The target was a bacterial glutaredoxin.

Target sequence: MQVLSYGTSWCAQTQLLRRLLDRLGVPYRYVDLETHPEVHPTLRFLTGGRLSHPVVYVGGEVLVEPTPAELERALWRRGYLWW

Starting nanobody (VHH), numbered sequentially along the chain: QVQLQESGGGLVMTGGSLRLSCAVSGRTDSIFNMAWFRQAPGKEREFVSGMFWSTGKRYSADSVKDRFTISRDKTKNTVYLQMNSLKPEDTAVYYCAALVPADDVTSKVVGFILYWGQGTQVTVSS

In silico complex, binder last:
Amino acid sequence: MQVLSYGTSWCAQTQLLRRLLDRLGVPYRYVDLETHPEVHPTLRFLTGGRLSHPVVYVGGEVLVEPTPAELERALWRRGYLWW
Amino acid sequence: QVQLQESGGGLVMTGGSLRLSCAVSGRTDSIFNMAWFRQAPGKEREFVSGMFWSTGKRYSADSVKDRFTISRDKTKNTVYLQMNSLKPEDTAVYYCAALVPADDVTSKVVGFILYWGQGTQVTVSS
């Protein structure tokens, strides 16, 4: 499973994290919560009942509203970045 | 595939306690998260309490976090929901659910497959 990015087009934090993934060259799938309401139960499952975003799934780890630093560190920890 | 079977529901008085069980079978090593959801008549199914399967880290909806506790017995592939201080608004069908990562062709947008049990009725009377 590759990186999954959940968010909305109007959320600055969502777009900031996507730009980080682009700059790092990490392949990911973006899922827009407004155009894909069918994923809302999954997101509520992942976040504890709220429809919080952005949410990033990084190969076995879920990040809820991460900072760019938290996302980069998770990518490193999960082996998506090399030394 | 994953199969889920709930048990332990019933009638209980306000202030009482119940313990729900969910027997998990099939490809249990593929599970990412387990959770309990509930659905009252005329309402949408709502998240109650969940657990990351590998770490055992637990999380609950705010409305139940001080009263309900999710737990597991890995040796029996069983997930529990301990429900204390029950209120009439807790009356619902309770569903066990499993979230499995889908590295697949058909679920490209969602990324996960969500499995449900048949549900067990919990009724809290005053």

All structures and binding effects described here were computed, and none was measured.

## Step 1: F32V

The CDR1 substitution F32V left predicted binding about unchanged. The phenylalanine had rested against target L46, Y57, G60 and V62, whereas the smaller valine only grazed Y57 and V62. Binder N33 and Y59 picked up contact with L46, and binder F52 with V62, which may have compensated. The starting design remained the baseline.

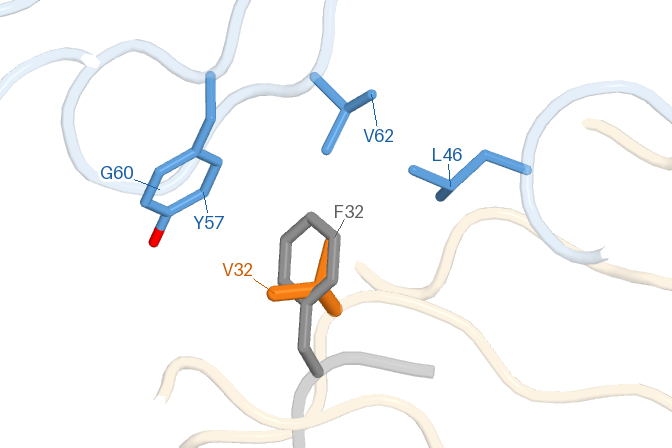
F32V beside target L46, Y57, G60 and V62, with the old side chain in gray, the new one in orange and target residues in blue. Each close-up shows one of several predicted models, with close polar atoms joined by dashes; a bond that most other predictions lack is treated as absent in the text.

## Step 2: P101M and F112Y

Together, P101M and F112Y in CDR3 were predicted to destabilize the complex, and were not kept. Binder F112 had sat against target T42, L46 and Y57, while P101 only brushed M1 and Y57. An added hydroxyl might suit that largely nonpolar patch poorly, but the variant could not be placed reliably on the target, so the cause stayed uncertain.

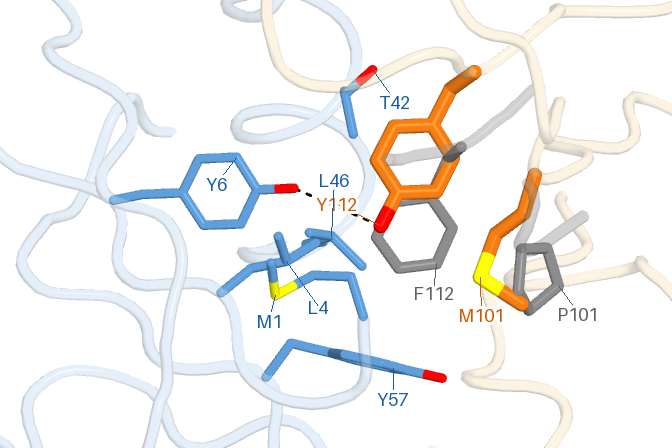
F112Y and P101M with target M1, L4, Y6, T42, L46 and Y57.

## Step 3: F32G and F112V

Predicted binding was weaker with F32G and F112V, and the baseline stood. The pair removed the aromatic rings that had shared target L46 and Y57. No dependable binding mode emerged, plausibly because glycine and valine left too much of that surface uncovered.

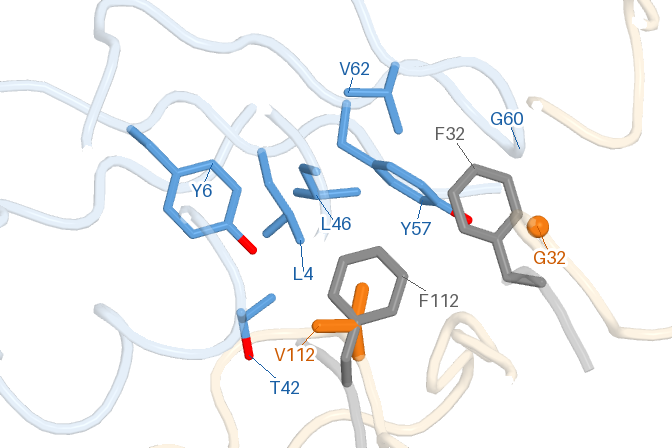
F112V and F32G with target L4, Y6, T42, L46, Y57, G60 and V62.

## Step 4: M34W and F112L

Combining M34W with F112L was expected to reduce affinity, so both were dropped. Binder M34 had been at the fringe of target F45, and the variant's placement was uncertain. Leucine may not have filled the space of the F112 ring, or the bulky tryptophan may have disturbed the nanobody near CDR1.

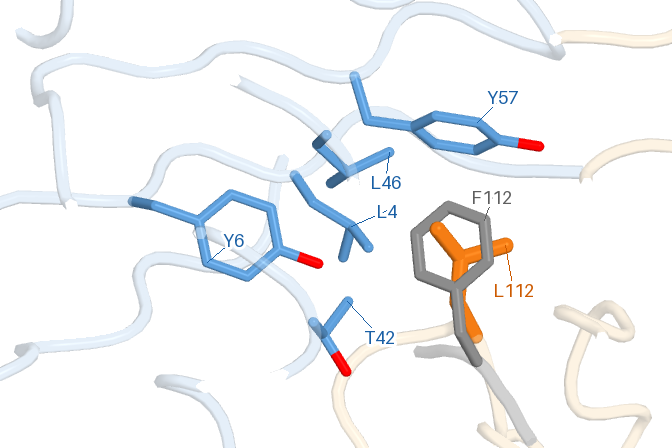
F112L with target L4, Y6, T42, L46 and Y57.

## Step 5: V109Y and V110D

The CDR3 pair V109Y and V110D was predicted to stabilize the complex and entered the baseline. Y109 lay against target H36, as valine had, and D110 preserved both the main-chain hydrogen bond to target Y6 and the packing on V39. Elsewhere, binder V105 reached target R29 and L114 reached P41, while F47 left F45. Polar groups may suit this edge better than valines, though neither substitution could be credited alone.

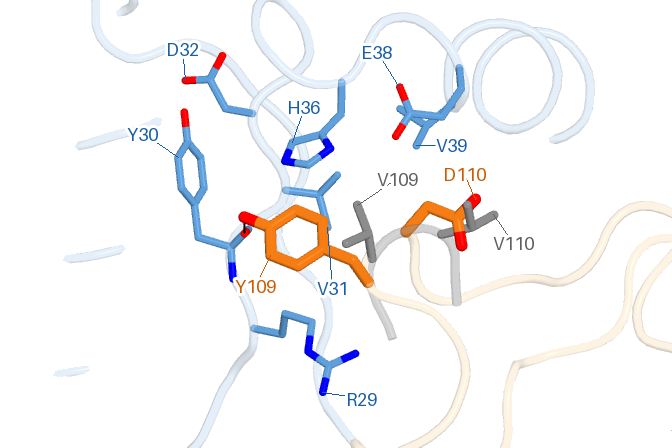
V110D and V109Y with target R29, Y30, V31, D32, H36, E38 and V39.

## Step 6: P101Y and D110E

With P101Y and D110E, predicted binding was much weaker, and the baseline was retained. Binder P101 had only skimmed target Y57, while D110 had engaged Y6 and V39. The variant yielded no trustworthy arrangement. Losing proline's constraint on CDR3 or lengthening the acidic side chain could each have been responsible.

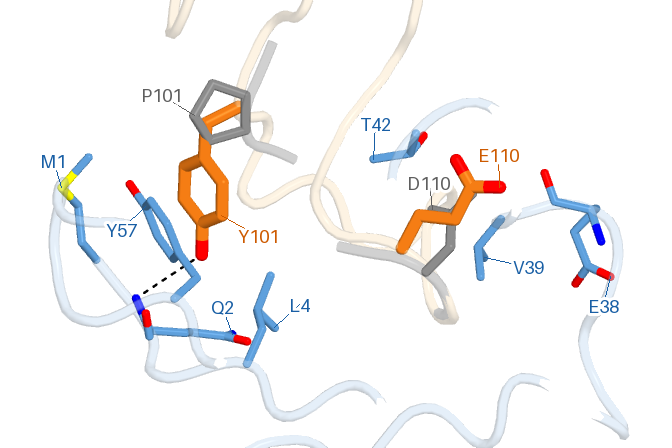
D110E and P101Y with target M1, Q2, L4, E38, V39, T42 and Y57.

## Step 7: N33A

On its own, N33A in CDR1 was expected to enhance affinity, and it was carried forward. Alanine touched target F45 just as asparagine had, so the contacts did not explain the gain. One possibility was that it spared the cost of burying a polar amide beside the aromatic ring.

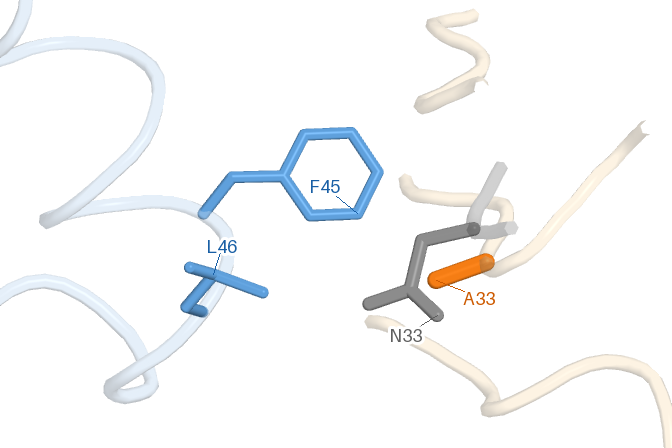
N33A with target F45 and L46.

## Step 8: Y59R and A102I

Y59R with A102I was predicted to destabilize the complex greatly and was discarded. In CDR2, tyrosine had hydrogen-bonded to the backbone of target F45. Arginine bonded to the backbone of L46 instead, still lying against G48. Position 102 stayed peripheral, near target M1. Binder A97 lost target F45, and Y109 traded H36 for a main-chain bond to R29, suggesting a less favorable seating.

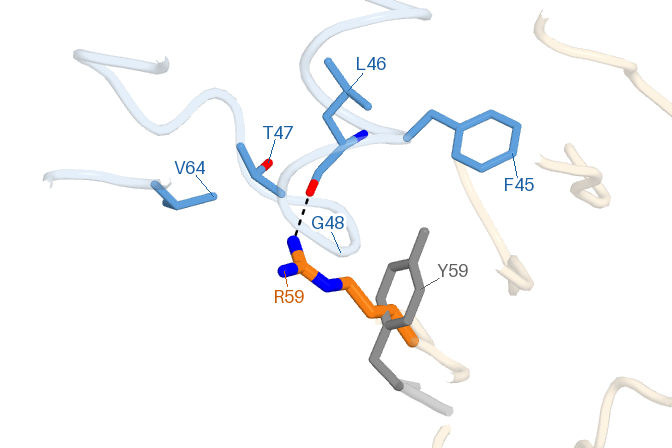
Y59R with target F45, L46, T47, G48 and V64.

## Step 9: Y109W

Y109W made no clear difference to expected affinity, so tyrosine stayed. Tryptophan kept the contact with target H36, extended to V31 and formed a main-chain hydrogen bond to R29, while binder F112 gained target L46. The site apparently had room for a larger ring, but the extra contacts brought no predicted advantage.

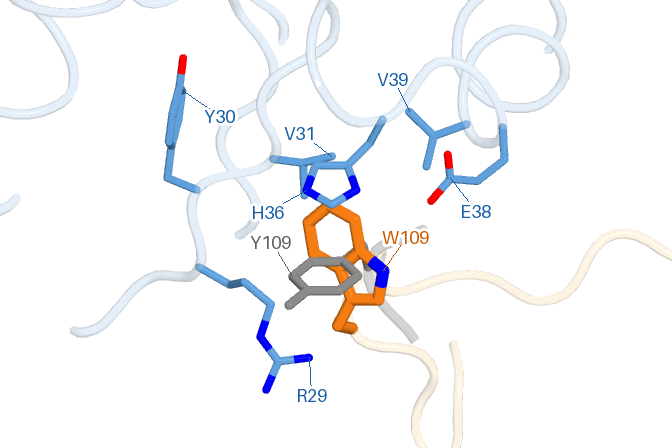
Y109W with target R29, Y30, V31, H36, E38 and V39.

## Step 10: M34V

Predicted binding held steady with M34V, which was not adopted. Methionine and valine both made only glancing contact with target F45, consistent with a CDR1 position that contributed little directly to the interface.

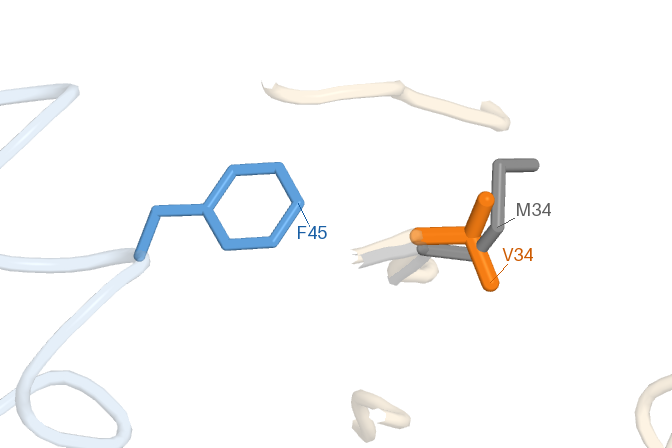
M34V with target F45.

## Step 11: F32E and D110T

The substitutions F32E and D110T were expected to reduce affinity, leaving the baseline as it was. E32 hydrogen-bonded to target Y57 but gave up phenylalanine's packing on L46, G60 and V62. T110 retained target Y6 and V39 but lacked the hydrogen bond to T42 that D110 made in this baseline. Either that loss or a charge beside the nonpolar patch could have been costly.

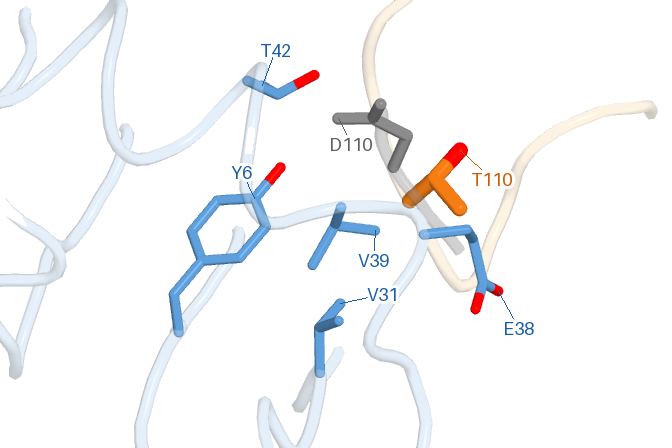
D110T with target Y6, V31, E38, V39 and T42.

## Step 12: Y109L and F112G

A large drop in predicted binding followed Y109L and F112G, and neither was kept. The substitutions took away the rings that had met target H36 and, at position 112, T42 and Y57. No reliable bound structure was obtained. Glycine probably left a gap and loosened CDR3, although leucine may also have contributed.

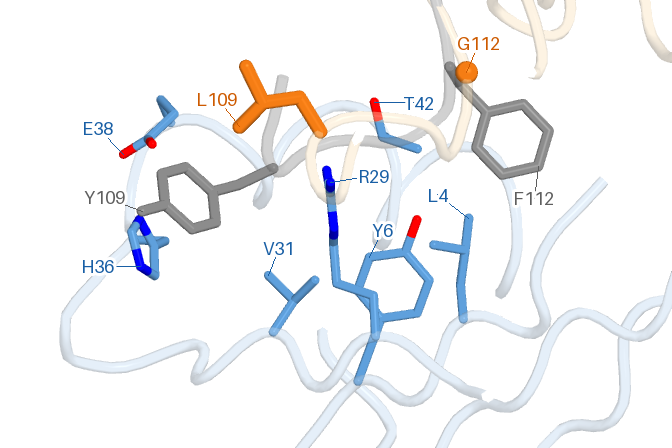
F112G and Y109L, with the variant laid onto the earlier design's pose, near target L4, Y6, R29, V31, H36, E38 and T42.

## Step 13: L114I

L114I in CDR3 was predicted to stabilize the complex and joined the baseline. Like leucine, isoleucine lay against the target's helical P41 and F45. The contact changes were elsewhere: binder Y109 gained target V39 and a hydrogen bond to the D32 backbone, F52 gained V62, and L99 lost T42. Branching closer to the main chain may have settled the loop more favorably.

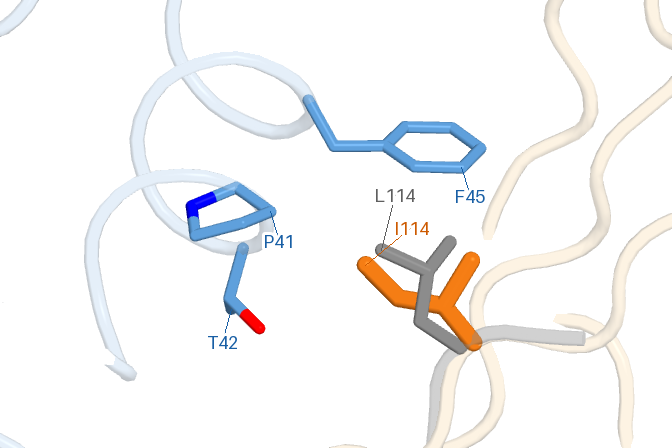
L114I with target P41, T42 and F45.

## Step 14: F52Y and K108E

Predicted binding was weaker for F52Y with K108E, and the pair was set aside. In CDR2, Y52 exchanged packing on target V62 for a hydrogen bond to the L46 backbone. E108 formed a main-chain bond to target R29, where lysine had had no lasting contact. However, binder Y109 lost D32 and V39, and D110 lost its bond to Y6, so disruption of this CDR3 stretch may have outweighed the new bonds.

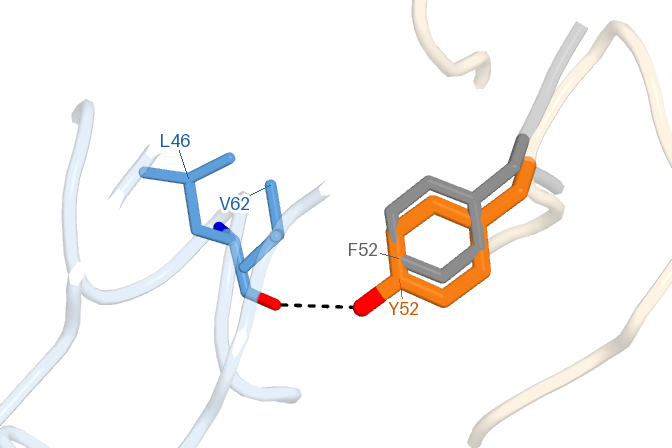
F52Y with target L46 and V62.

## Step 15: F52Y and G111P

Pairing F52Y with G111P left expected affinity essentially level, and the baseline was unchanged. Y52 again bonded to the backbone of target L46. Proline packed against target L4 and Y57, where glycine had only brushed M1 and L4. Binder K108 and Y109 gained contact with R29, but V105 lost it, and F32 lost Y57 and G60. These shifts may have cancelled, and they showed that Y52 could be tolerated with a different partner.

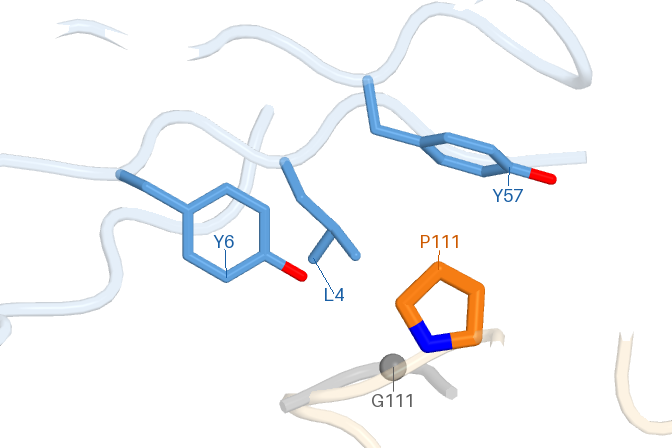
G111P with target L4, Y6 and Y57.

## Step 16: A33I and D110F

A33I and D110F together had no appreciable effect on predicted binding and were not carried forward. I33 still touched target F45. F110 kept the main-chain bond to target Y6 and spread across R29, V31, H36, E38 and V39, but could not hydrogen-bond to T42. Binder Y109 lost target V31 and D32, so the new ring seemed partly to replace its neighbor's contacts.

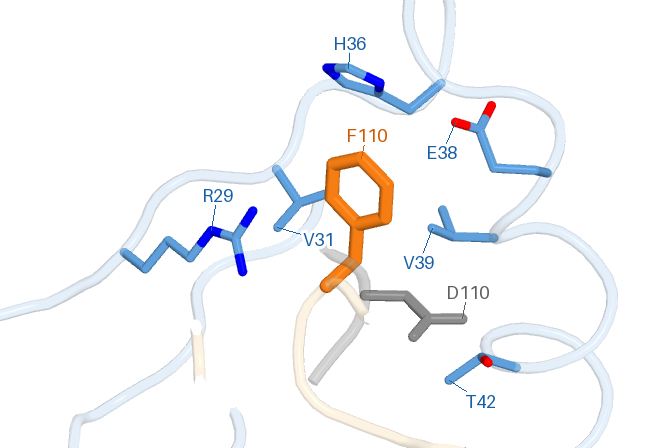
D110F with target R29, V31, H36, E38, V39 and T42.

## Step 17: Y59F

Y59F alone was expected to reduce affinity sharply, so tyrosine was retained. The ring stayed against target G48, but removing the hydroxyl abolished the hydrogen bond to the F45 backbone. Farther away, binder V105 lost target R29, and Y109 lost V31 and D32. Together with step 8, this suggested that the precisely placed hydroxyl helped anchor the nanobody.

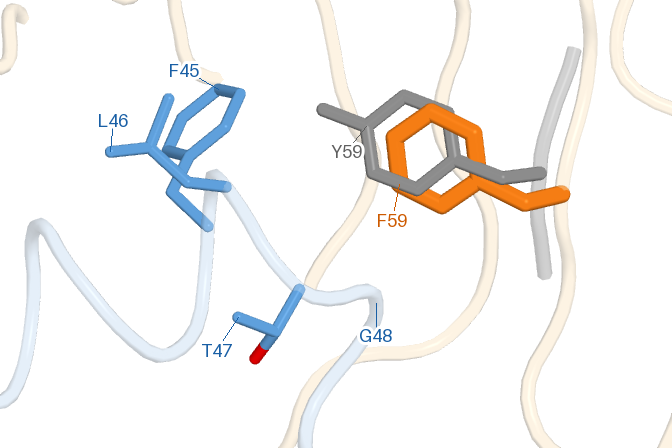
Y59F with target F45, L46, T47 and G48.

## Step 18: L99A

Predicted binding became far weaker with L99A, and leucine stayed in the baseline. This CDR3 side chain had covered both target F45 and L46, whereas alanine reached only F45. The shorter side chain probably left a cavity at the hydrophobic center of the interface.

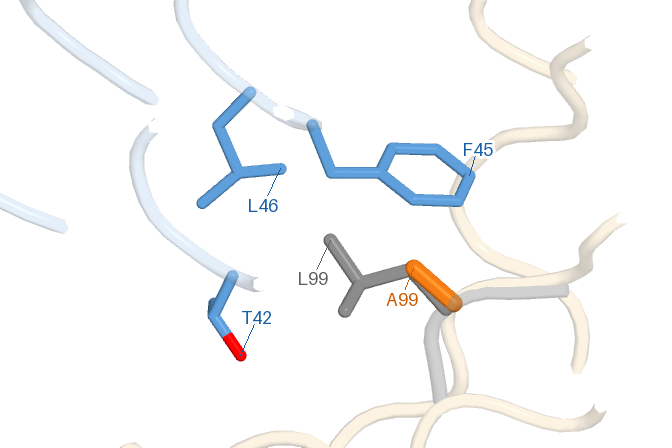
L99A with target T42, F45 and L46.

## Step 19: I114V

I114V was predicted to destabilize the complex and was not adopted. Valine kept target F45 but fell short of P41. Binder L99 regained target T42, but F52 lost V62, V105 lost R29, and Y109 lost its bond to D32. Since valine also branches near the main chain, isoleucine's advantage seemed to require its length as well.

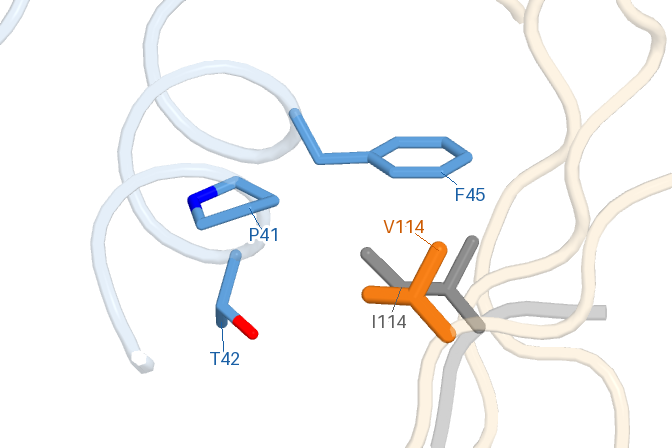
I114V with target P41, T42 and F45.

## The resulting design

The best design carried N33A, V109Y, V110D and L114I. Its predicted binding was much stronger than that of the starting nanobody, with moderate confidence in the modelled interface.

Final sequence: QVQLQESGGGLVMTGGSLRLSCAVSGRTDSIFAMAWFRQAPGKEREFVSGMFWSTGKRYSADSVKDRFTISRDKTKNTVYLQMNSLKPEDTAVYYCAALVPADDVTSKYDGFIIYWGQGTQVTVSS

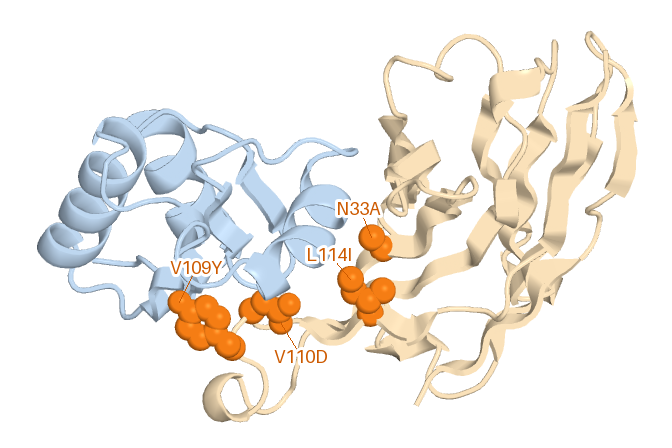
The whole final complex, with the target in pale blue, the binder in pale orange and side chains that differ from the start as orange spheres.

## What the predictions favored

The predictions favored a nonpolar enclosure around target F45, formed by binder A33, A35, F37, A97, L99 and I114. Alanine was preferred to asparagine at 33, position 99 needed leucine's reach toward target L46, and isoleucine served better than leucine or valine at 114. Binder Y59 supplied a hydroxyl for the F45 backbone, and its removal was among the clearest predicted penalties.

Binder F32 and F112 covered the adjoining patch at target L46 and Y57. Position 32 tolerated valine. Every variant replacing F112 or P101 lost a reliable placement, which argued for keeping both, although each carried a second substitution. Near target H36, V39 and T42, the predictions favored an aromatic at binder 109 paired with aspartate at 110, whose main chain bonded to target Y6.

The changes to avoid were shortening L99 or I114, replacing Y59 and, less certainly, disturbing F112 or P101. Larger rings at 109 and 110 added contacts without improving predicted binding.